Biochemist: This site on acylphosphatase sets a glycine-rich loop, offering mostly backbone, beside aromatic rings and several arginines. How does one small binder accommodate such different chemistry?

The target sequence is: MASHGEASPYAVRLSARVFGVVQGVGFRFWTMGKAEELGLTGEVRNVDDGSVAVVAEGPEPQVRALLDWLKSDRTPGRVERVEDELSAADGSFHGFRAR

The starting minibinder, 86 residues long, is: SEEVEKLRKELFELAKKLVKKTNELAKKKGIDFKLEVFKEDGNIVFREDLPGTDPSEDRIPESASEEDVKNYLGYTRHDLELAEAQ

Predicted structure:
Amino acid sequence: MASHGEASPYAVRLSARVFGVVQGVGFRFWTMGKAEELGLTGEVRNVDDGSVAVVAEGPEPQVRALLDWLKSDRTPGRVERVEDELSAADGSFHGFRAR
Amino acid sequence: SEEVEKLRKELFELAKKLVKKTNELAKKKGIDFKLEVFKEDGNIVFREDLPGTDPSEDRIPESASEEDVKNYLGYTRHDLELAEAQ
Repeated sequence: MASHGEASPYAVRLSARVFGVVQGVGFRFWTMGKAEELGLTGEVRNVDDGSVAVVAEGPEPQVRALLDWLKSDRTPGRVERVEDELSAADGSFHGFRAR
Repeated sequence: SEEVEKLRKELFELAKKLVKKTNELAKKKGIDFKLEVFKEDGNIVFREDLPGTDPSEDRIPESASEEDVKNYLGYTRHDLELAEAQ
């Protein structure tokens, strides 16, 4: 049945790469905590080049809140640069986990 | 140098406080995460472990400059303040 009178869930996907002193400092733990607080799904992982990759899906305001936090001075370690992209969510995540 | 060694001792003591507080927070939040700090061959080693991933480390070598040690002191103080605000 078409849900003509109902709004579909609108979810976006954040794909971010975080550079700086960000591995070995609990960054993945803090990201998981923030994502859980915001109700987002996705994952965070360390990348071999020393950066951290974050993928998060959910409503755009909450996804943007996570991105703002990643760029803020309220993360562990020292974030020097964030590369980010927003796209349509595909619903492939069921929780938020570290990889 | 005597100044660098004093700073390294301060860093290690502060890092132990951070580790304790961060692990307490992980337990409170139900996140299966552990942080540790220890000395190995003159290095100060931060190690984090998330099950299902390889352990990750950041190492402050014995040869680290005074500037590097001061930077890590700053990062560690900042991180502890974040953890204490939770």

Structural biologist: We can compare each variant with the parent sequence, meaning the best design so far. All structures and changes in binding here are computed, not measured.

Biochemist: Take A83V. In the binder's second helix, Ala83 rests against target Trp30.

Structural biologist: The variant is a better predicted binder and becomes the parent sequence. Val83 still meets Trp30, and binder Leu82 gains contact with target Pro76. The larger nonpolar side chain probably fits more snugly beside the indole ring.

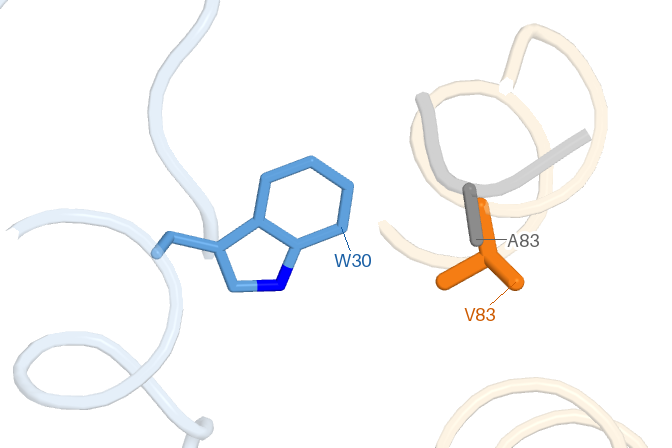
A83V beside target Trp30, with the old side chain gray, the new one orange and target residues blue. Throughout, dashed lines are the polar contacts of just the one model drawn; the text counts only contacts that most of the models share.

Biochemist: What about I31A with E48M? The binder's loop residue Ile31 touches target Phe29, while Glu48, on its second strand, hydrogen-bonds to the backbone of target Gly24 and Gly26.

Structural biologist: This pair is predicted to bind far worse, and no reliable arrangement of the complex emerges. Methionine cannot reproduce a carboxylate's hydrogen bonds, and alanine offers less packing surface. Either could matter.

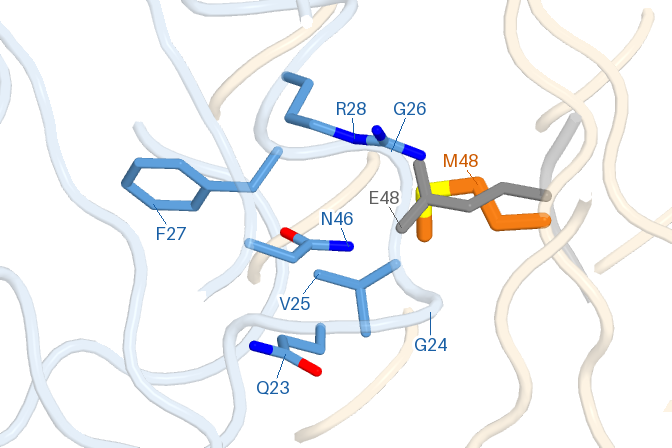
E48M laid onto the earlier design's pose, near target Gly24, Gly26 and Arg28.

Biochemist: And H78N? His78, in the binder's second helix, hydrogen-bonds to the backbone of target Asp73 and Thr75.

Structural biologist: That gives a poorer predicted binder. Asn78 makes no lasting contact with the target. Asparagine can form hydrogen bonds too, but is probably too short to reach these partners.

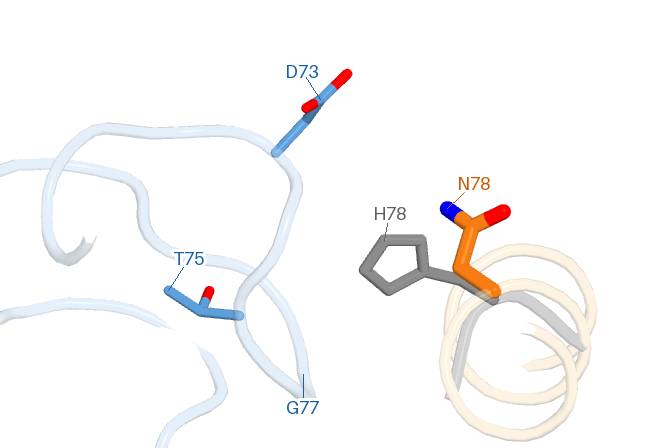
H78N with target Asp73, Thr75 and Gly77.

Biochemist: Suppose F33Y comes with E48L. Phe33, in a binder loop, lies against target Gly26 and Phe29, and Glu48 has those bonds to the target's glycines.

Structural biologist: The variant is predicted to bind much worse, and its placement is uncertain. Again a nonpolar residue replaces the carboxylate, which suggests a shared cause, although tyrosine's added hydroxyl could also be at fault.

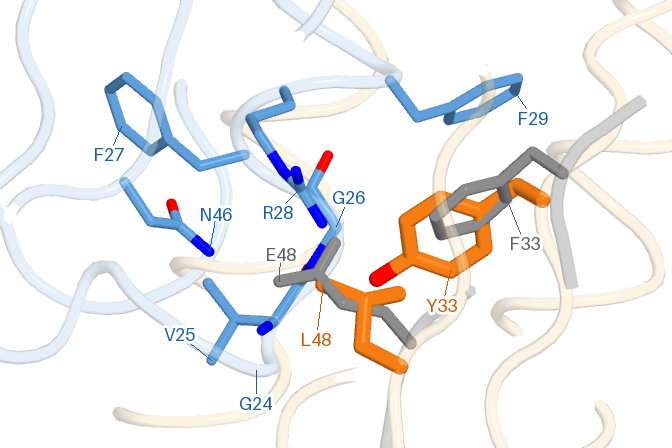
E48L and F33Y laid onto the earlier design's pose, near target Gly24, Gly26 and Phe29.

Biochemist: What does L25S do? Leu25, in the binder's first helix, touches both Phe29 and Trp30 of the target.

Structural biologist: It makes a far poorer predicted binder. Ser25 has no stable partner on the target, and binder Lys29, Phe33 and Thr53 lose their respective contacts with target Phe29, Gly26 and Arg28. A small polar residue presumably leaves the rings uncovered and loosens the surrounding interface.

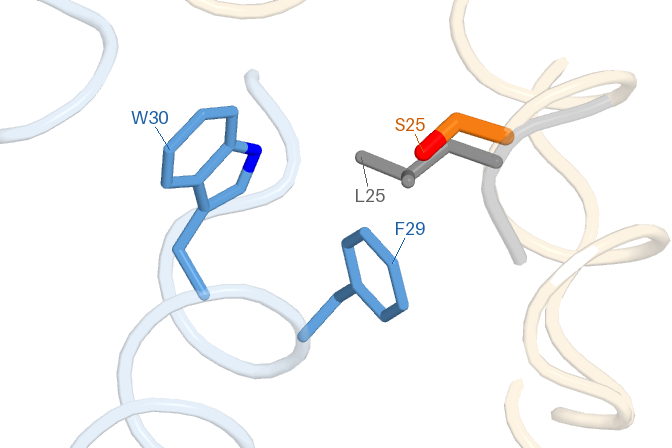
L25S beside target Phe29 and Trp30.

Biochemist: How about S56D? Ser56, on the binder's third strand, hydrogen-bonds to target Asn46.

Structural biologist: It is predicted to bind worse. Asp56 keeps that bond, but binder Tyr72 loses contact with target Val21. The added charge may shift the fit, though the local contacts offer no clear explanation.

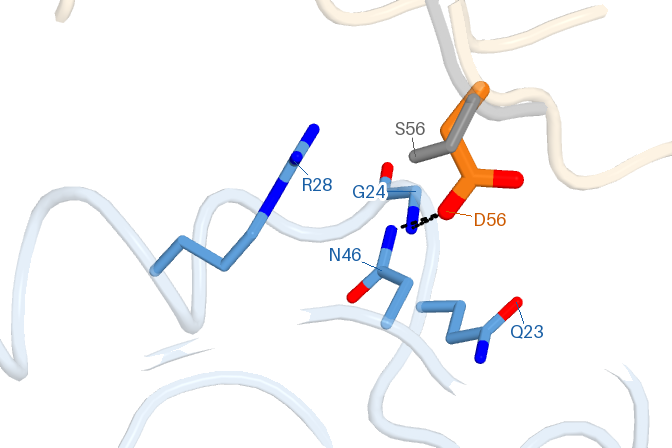
S56D with target Gln23, Gly24, Arg28 and Asn46.

Biochemist: Consider L25I with Y75K. Binder Leu25 covers the two rings, and Tyr75, in the second helix, leans on target Val21 and Arg78.

Structural biologist: Together they yield a much poorer predicted binder. Ile25 still touches both rings, but Lys75 meets only target Gly77. Binder Lys29, His78 and Leu82 also lose their respective interactions with target Phe29, Thr75 and Trp30. Trading an aromatic ring for a positive charge near an arginine seems unfavorable, but isoleucine's different shape may contribute.

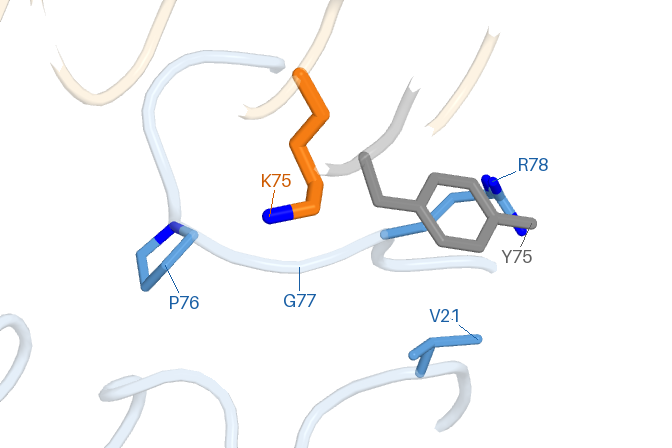
Y75K with target Val21, Gly77 and Arg78.

Biochemist: And A26I? Ala26, in the binder's first helix, touches target Phe29.

Structural biologist: This variant is predicted to bind better, so the substitution is kept. Ile26 stays on Phe29, while binder Phe33 gains target Arg28 and binder Leu35 gains target Gly26. Binder Leu50 gives up a contact with target Met32. The extra bulk plausibly improves packing around the ring.

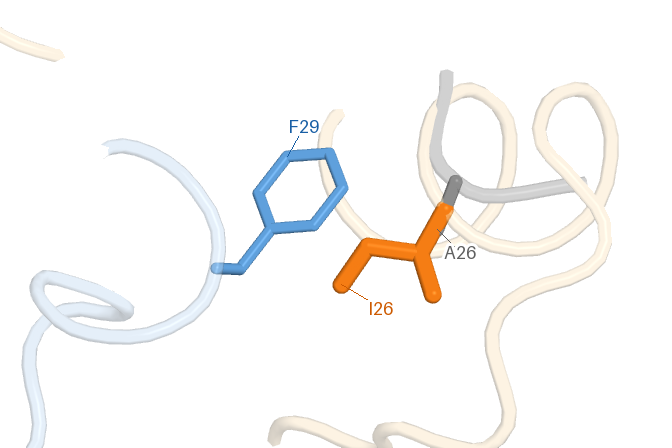
A26I beside target Phe29.

Biochemist: What of K28R with I31V? Lys28, in the binder's first helix, has no consistent target contact, and Ile31 touches target Phe29.

Structural biologist: The result is a better predicted binder, and both substitutions carry forward. The binder's new Arg28 also lacks a regular target partner, Val31 retains Phe29, and binder Glu48 now nestles against target Gly26. A subtle adjustment of fit is possible, but neither substitution can be credited separately.

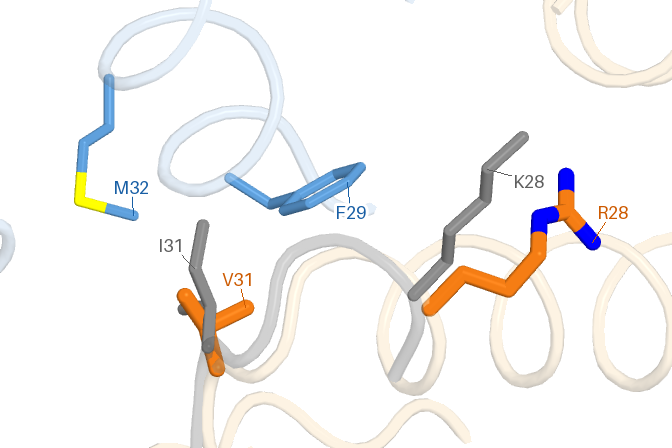
I31V and K28R with target Phe29 and Met32.

Biochemist: How does H78N fare in this parent sequence? Binder His78 still bonds to the backbone of target Asp73 and Thr75.

Structural biologist: Here it is predicted to bind far worse, with no dependable pose. A loss in both backgrounds supports the idea that histidine's reach matters.

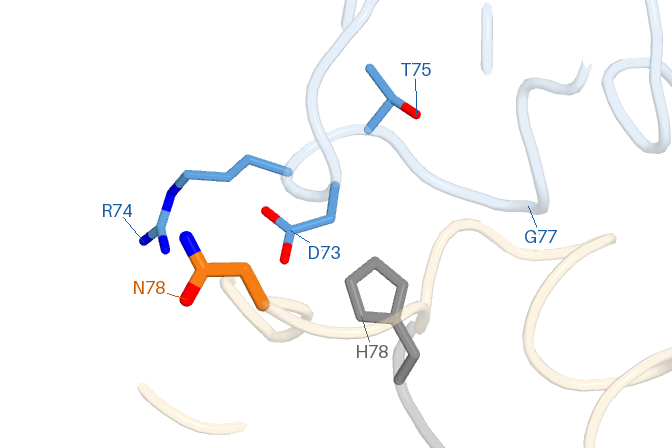
H78N laid onto the earlier design's pose, near target Asp73, Arg74 and Thr75.

Biochemist: And L82D? Leu82, in the binder's second helix, sits among target Trp30, Arg74, Thr75 and Pro76.

Structural biologist: A far poorer predicted binder results, and it cannot be placed with confidence. Despite the nearby arginine, this spot probably needs nonpolar surface, and burying a carboxylate there would mean stripping away its water.

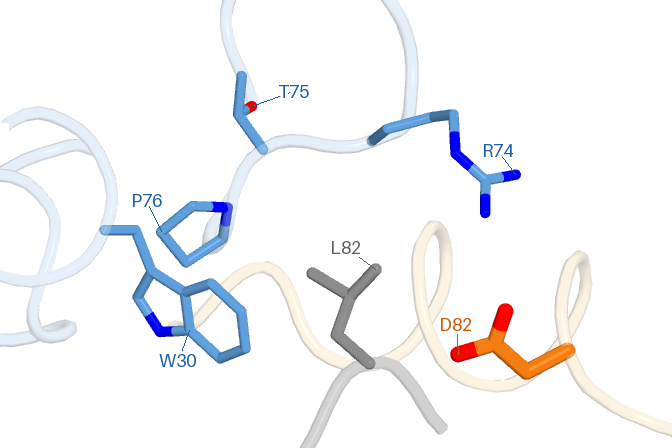
L82D laid onto the earlier design's pose, among target Trp30, Arg74, Thr75 and Pro76.

Biochemist: What if E48D accompanies H78N? Binder Glu48 now touches target Gly24, bonds to the Gly26 backbone and forms a salt bridge with target Arg28. Binder His78 has its usual backbone partners.

Structural biologist: The combination is predicted to bind much worse, leaving no trustworthy contacts to inspect. H78N alone already causes a large loss in this parent sequence, so we learn little about aspartate.

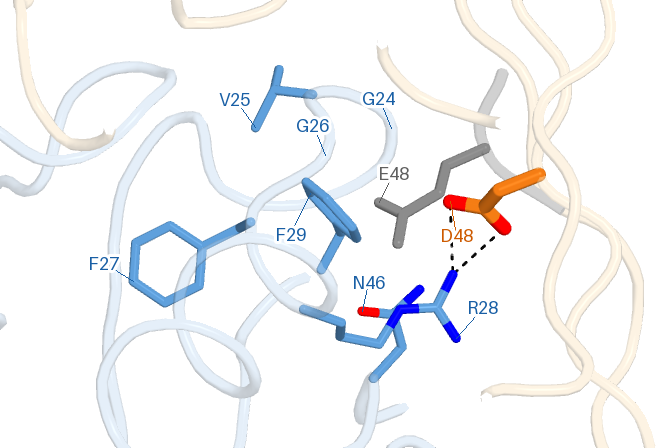
E48D with target Gly24, Val25, Gly26 and Arg28.

Biochemist: Then R47L? Arg47, on the binder's second strand, grazes target Gly24.

Structural biologist: That variant is a much poorer predicted binder, with no well-defined position on the target. So slight a contact does not explain the loss. Arginine might instead support the binder's own fold.

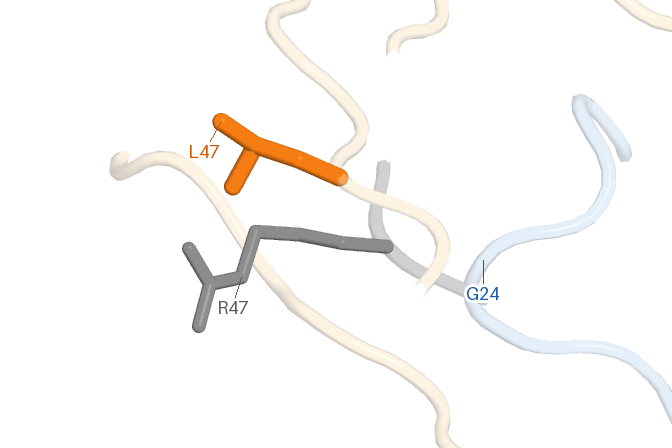
R47L near target Gly24.

Biochemist: How about T22I with D79L? Thr22, in the binder's first helix, has no persistent target contact at this stage. Asp79, in its second helix, touches target Pro76 and hydrogen-bonds to the Gly77 backbone.

Structural biologist: The pair is predicted to bind far worse, and the complex is left uncertain. Leucine's side chain cannot make that hydrogen bond, a plausible cause, though T22I cannot be excluded.

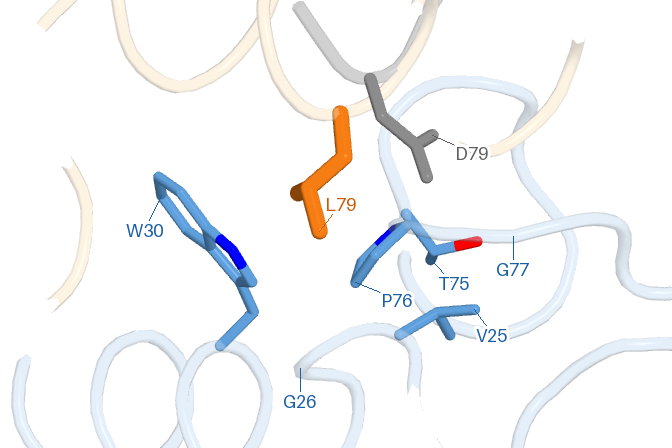
D79L with target Trp30, Pro76 and Gly77.

Biochemist: What happens with R47Q, at the binder position that brushes target Gly24?

Structural biologist: It too is a far poorer predicted binder without a reliable pose. Neither a nonpolar nor a neutral polar replacement serves, so arginine's charge or length may matter in a way the interface does not reveal.

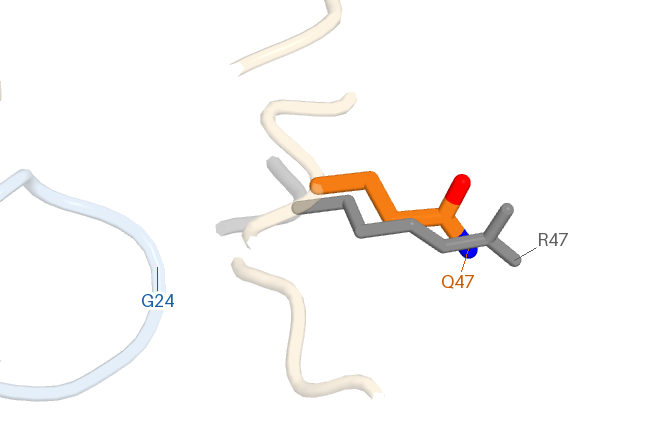
R47Q near target Gly24.

Biochemist: And E48D with D58T? Binder Glu48 engages the target's glycine loop and Arg28, while Asp58, on the third strand, only skims target Val21, Gln23 and Gly24.

Structural biologist: This variant is predicted to bind better and becomes the parent sequence. Asp48 keeps the salt bridge and hydrogen-bonds to the backbone of target Gly24, Val25 and Gly26. Thr58 bonds to the backbone of target Gln23. The shorter carboxylate may fit the loop's amide groups more closely, and removing a nearby negative charge may help, but the contributions cannot be separated.

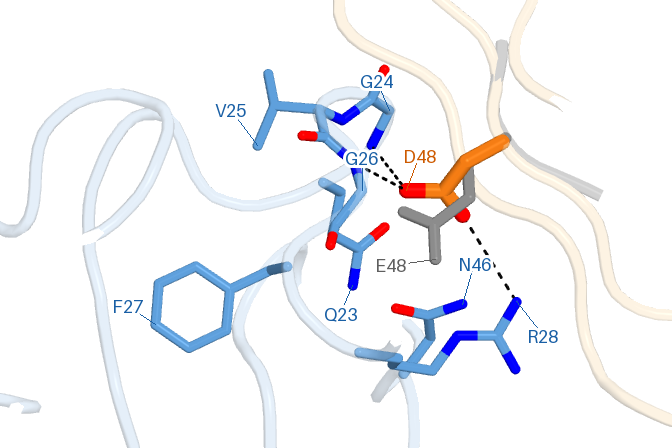
E48D with target Gln23, Gly24, Val25, Gly26 and Arg28.

Biochemist: What about P55I? Pro55, in a binder loop, makes glancing contact with target Arg28 and Asn46.

Structural biologist: Predicted binding is about the same, so proline stays. Ile55 finds no lasting target contact, and binder Asp54 comes near the like charge of binder Asp48. This side chain seems to contribute little to the interface.

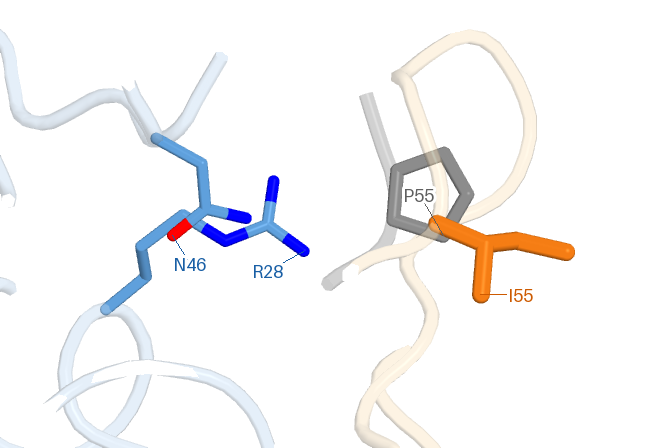
P55I near target Arg28 and Asn46.

Biochemist: And T53N? Thr53, in the same binder loop, hydrogen-bonds to target Arg28 and rests on target Arg99.

Structural biologist: The variant is predicted to bind about as well, and threonine is retained. Asn53 keeps Arg99 but loses the hydrogen bond, while binder Leu50 gains contact with Arg99. Those changes may offset each other.

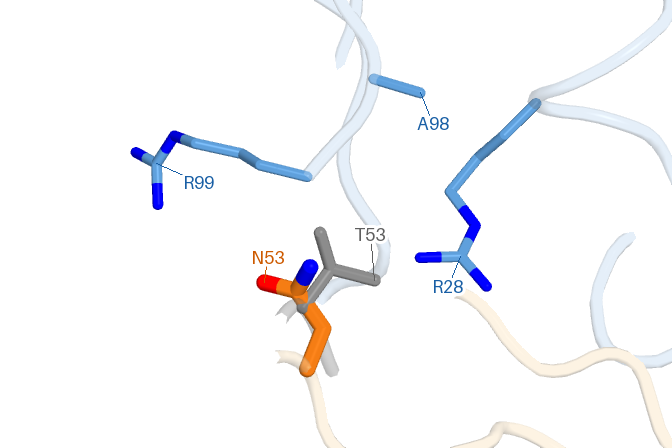
T53N with target Arg28, Ala98 and Arg99.

Biochemist: Which design comes out best overall?

Structural biologist: The one carrying A26I, K28R, I31V, E48D, D58T and A83V. It is a far better predicted binder than the starting design, and its interface is modelled with confidence.

Its sequence is: SEEVEKLRKELFELAKKLVKKTNELIKRKGVDFKLEVFKEDGNIVFRDDLPGTDPSETRIPESASEEDVKNYLGYTRHDLELVEAQ

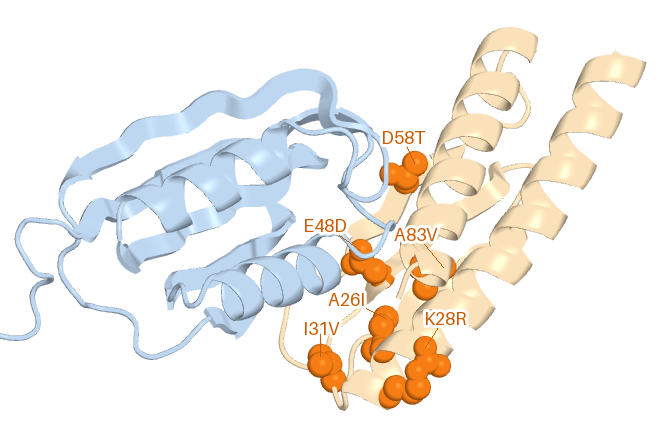
The whole final complex, with the target pale blue, the binder pale orange and side chains that differ from the start as orange spheres.

Biochemist: So what does this target want from a binder?

Structural biologist: The predictions favor nonpolar cover for its aromatic rings. Binder Leu25, Ile26 and Phe33 surround target Phe29, while binder Leu25, Leu82 and Val83 meet target Trp30. Branched hydrophobic side chains are preferred to alanine at binder positions 26 and 83.

They also favor polar groups that reach the target's backbone. That means a carboxylate at binder position 48 for the glycine loop and target Arg28, best modelled as Asp48 together with Thr58. Binder His78 and Asp79 serve target Asp73 and Gly77 respectively.

They argue against a small polar residue at binder position 25, aspartate at 56 or 82, shortening His78, and replacing Arg47, however peripheral it looks. Nonpolar residues at 48 or 79 and lysine in place of Tyr75 also look unfavorable, though that evidence comes only from paired substitutions. Binder loop positions 53 and 55 appear to leave some freedom.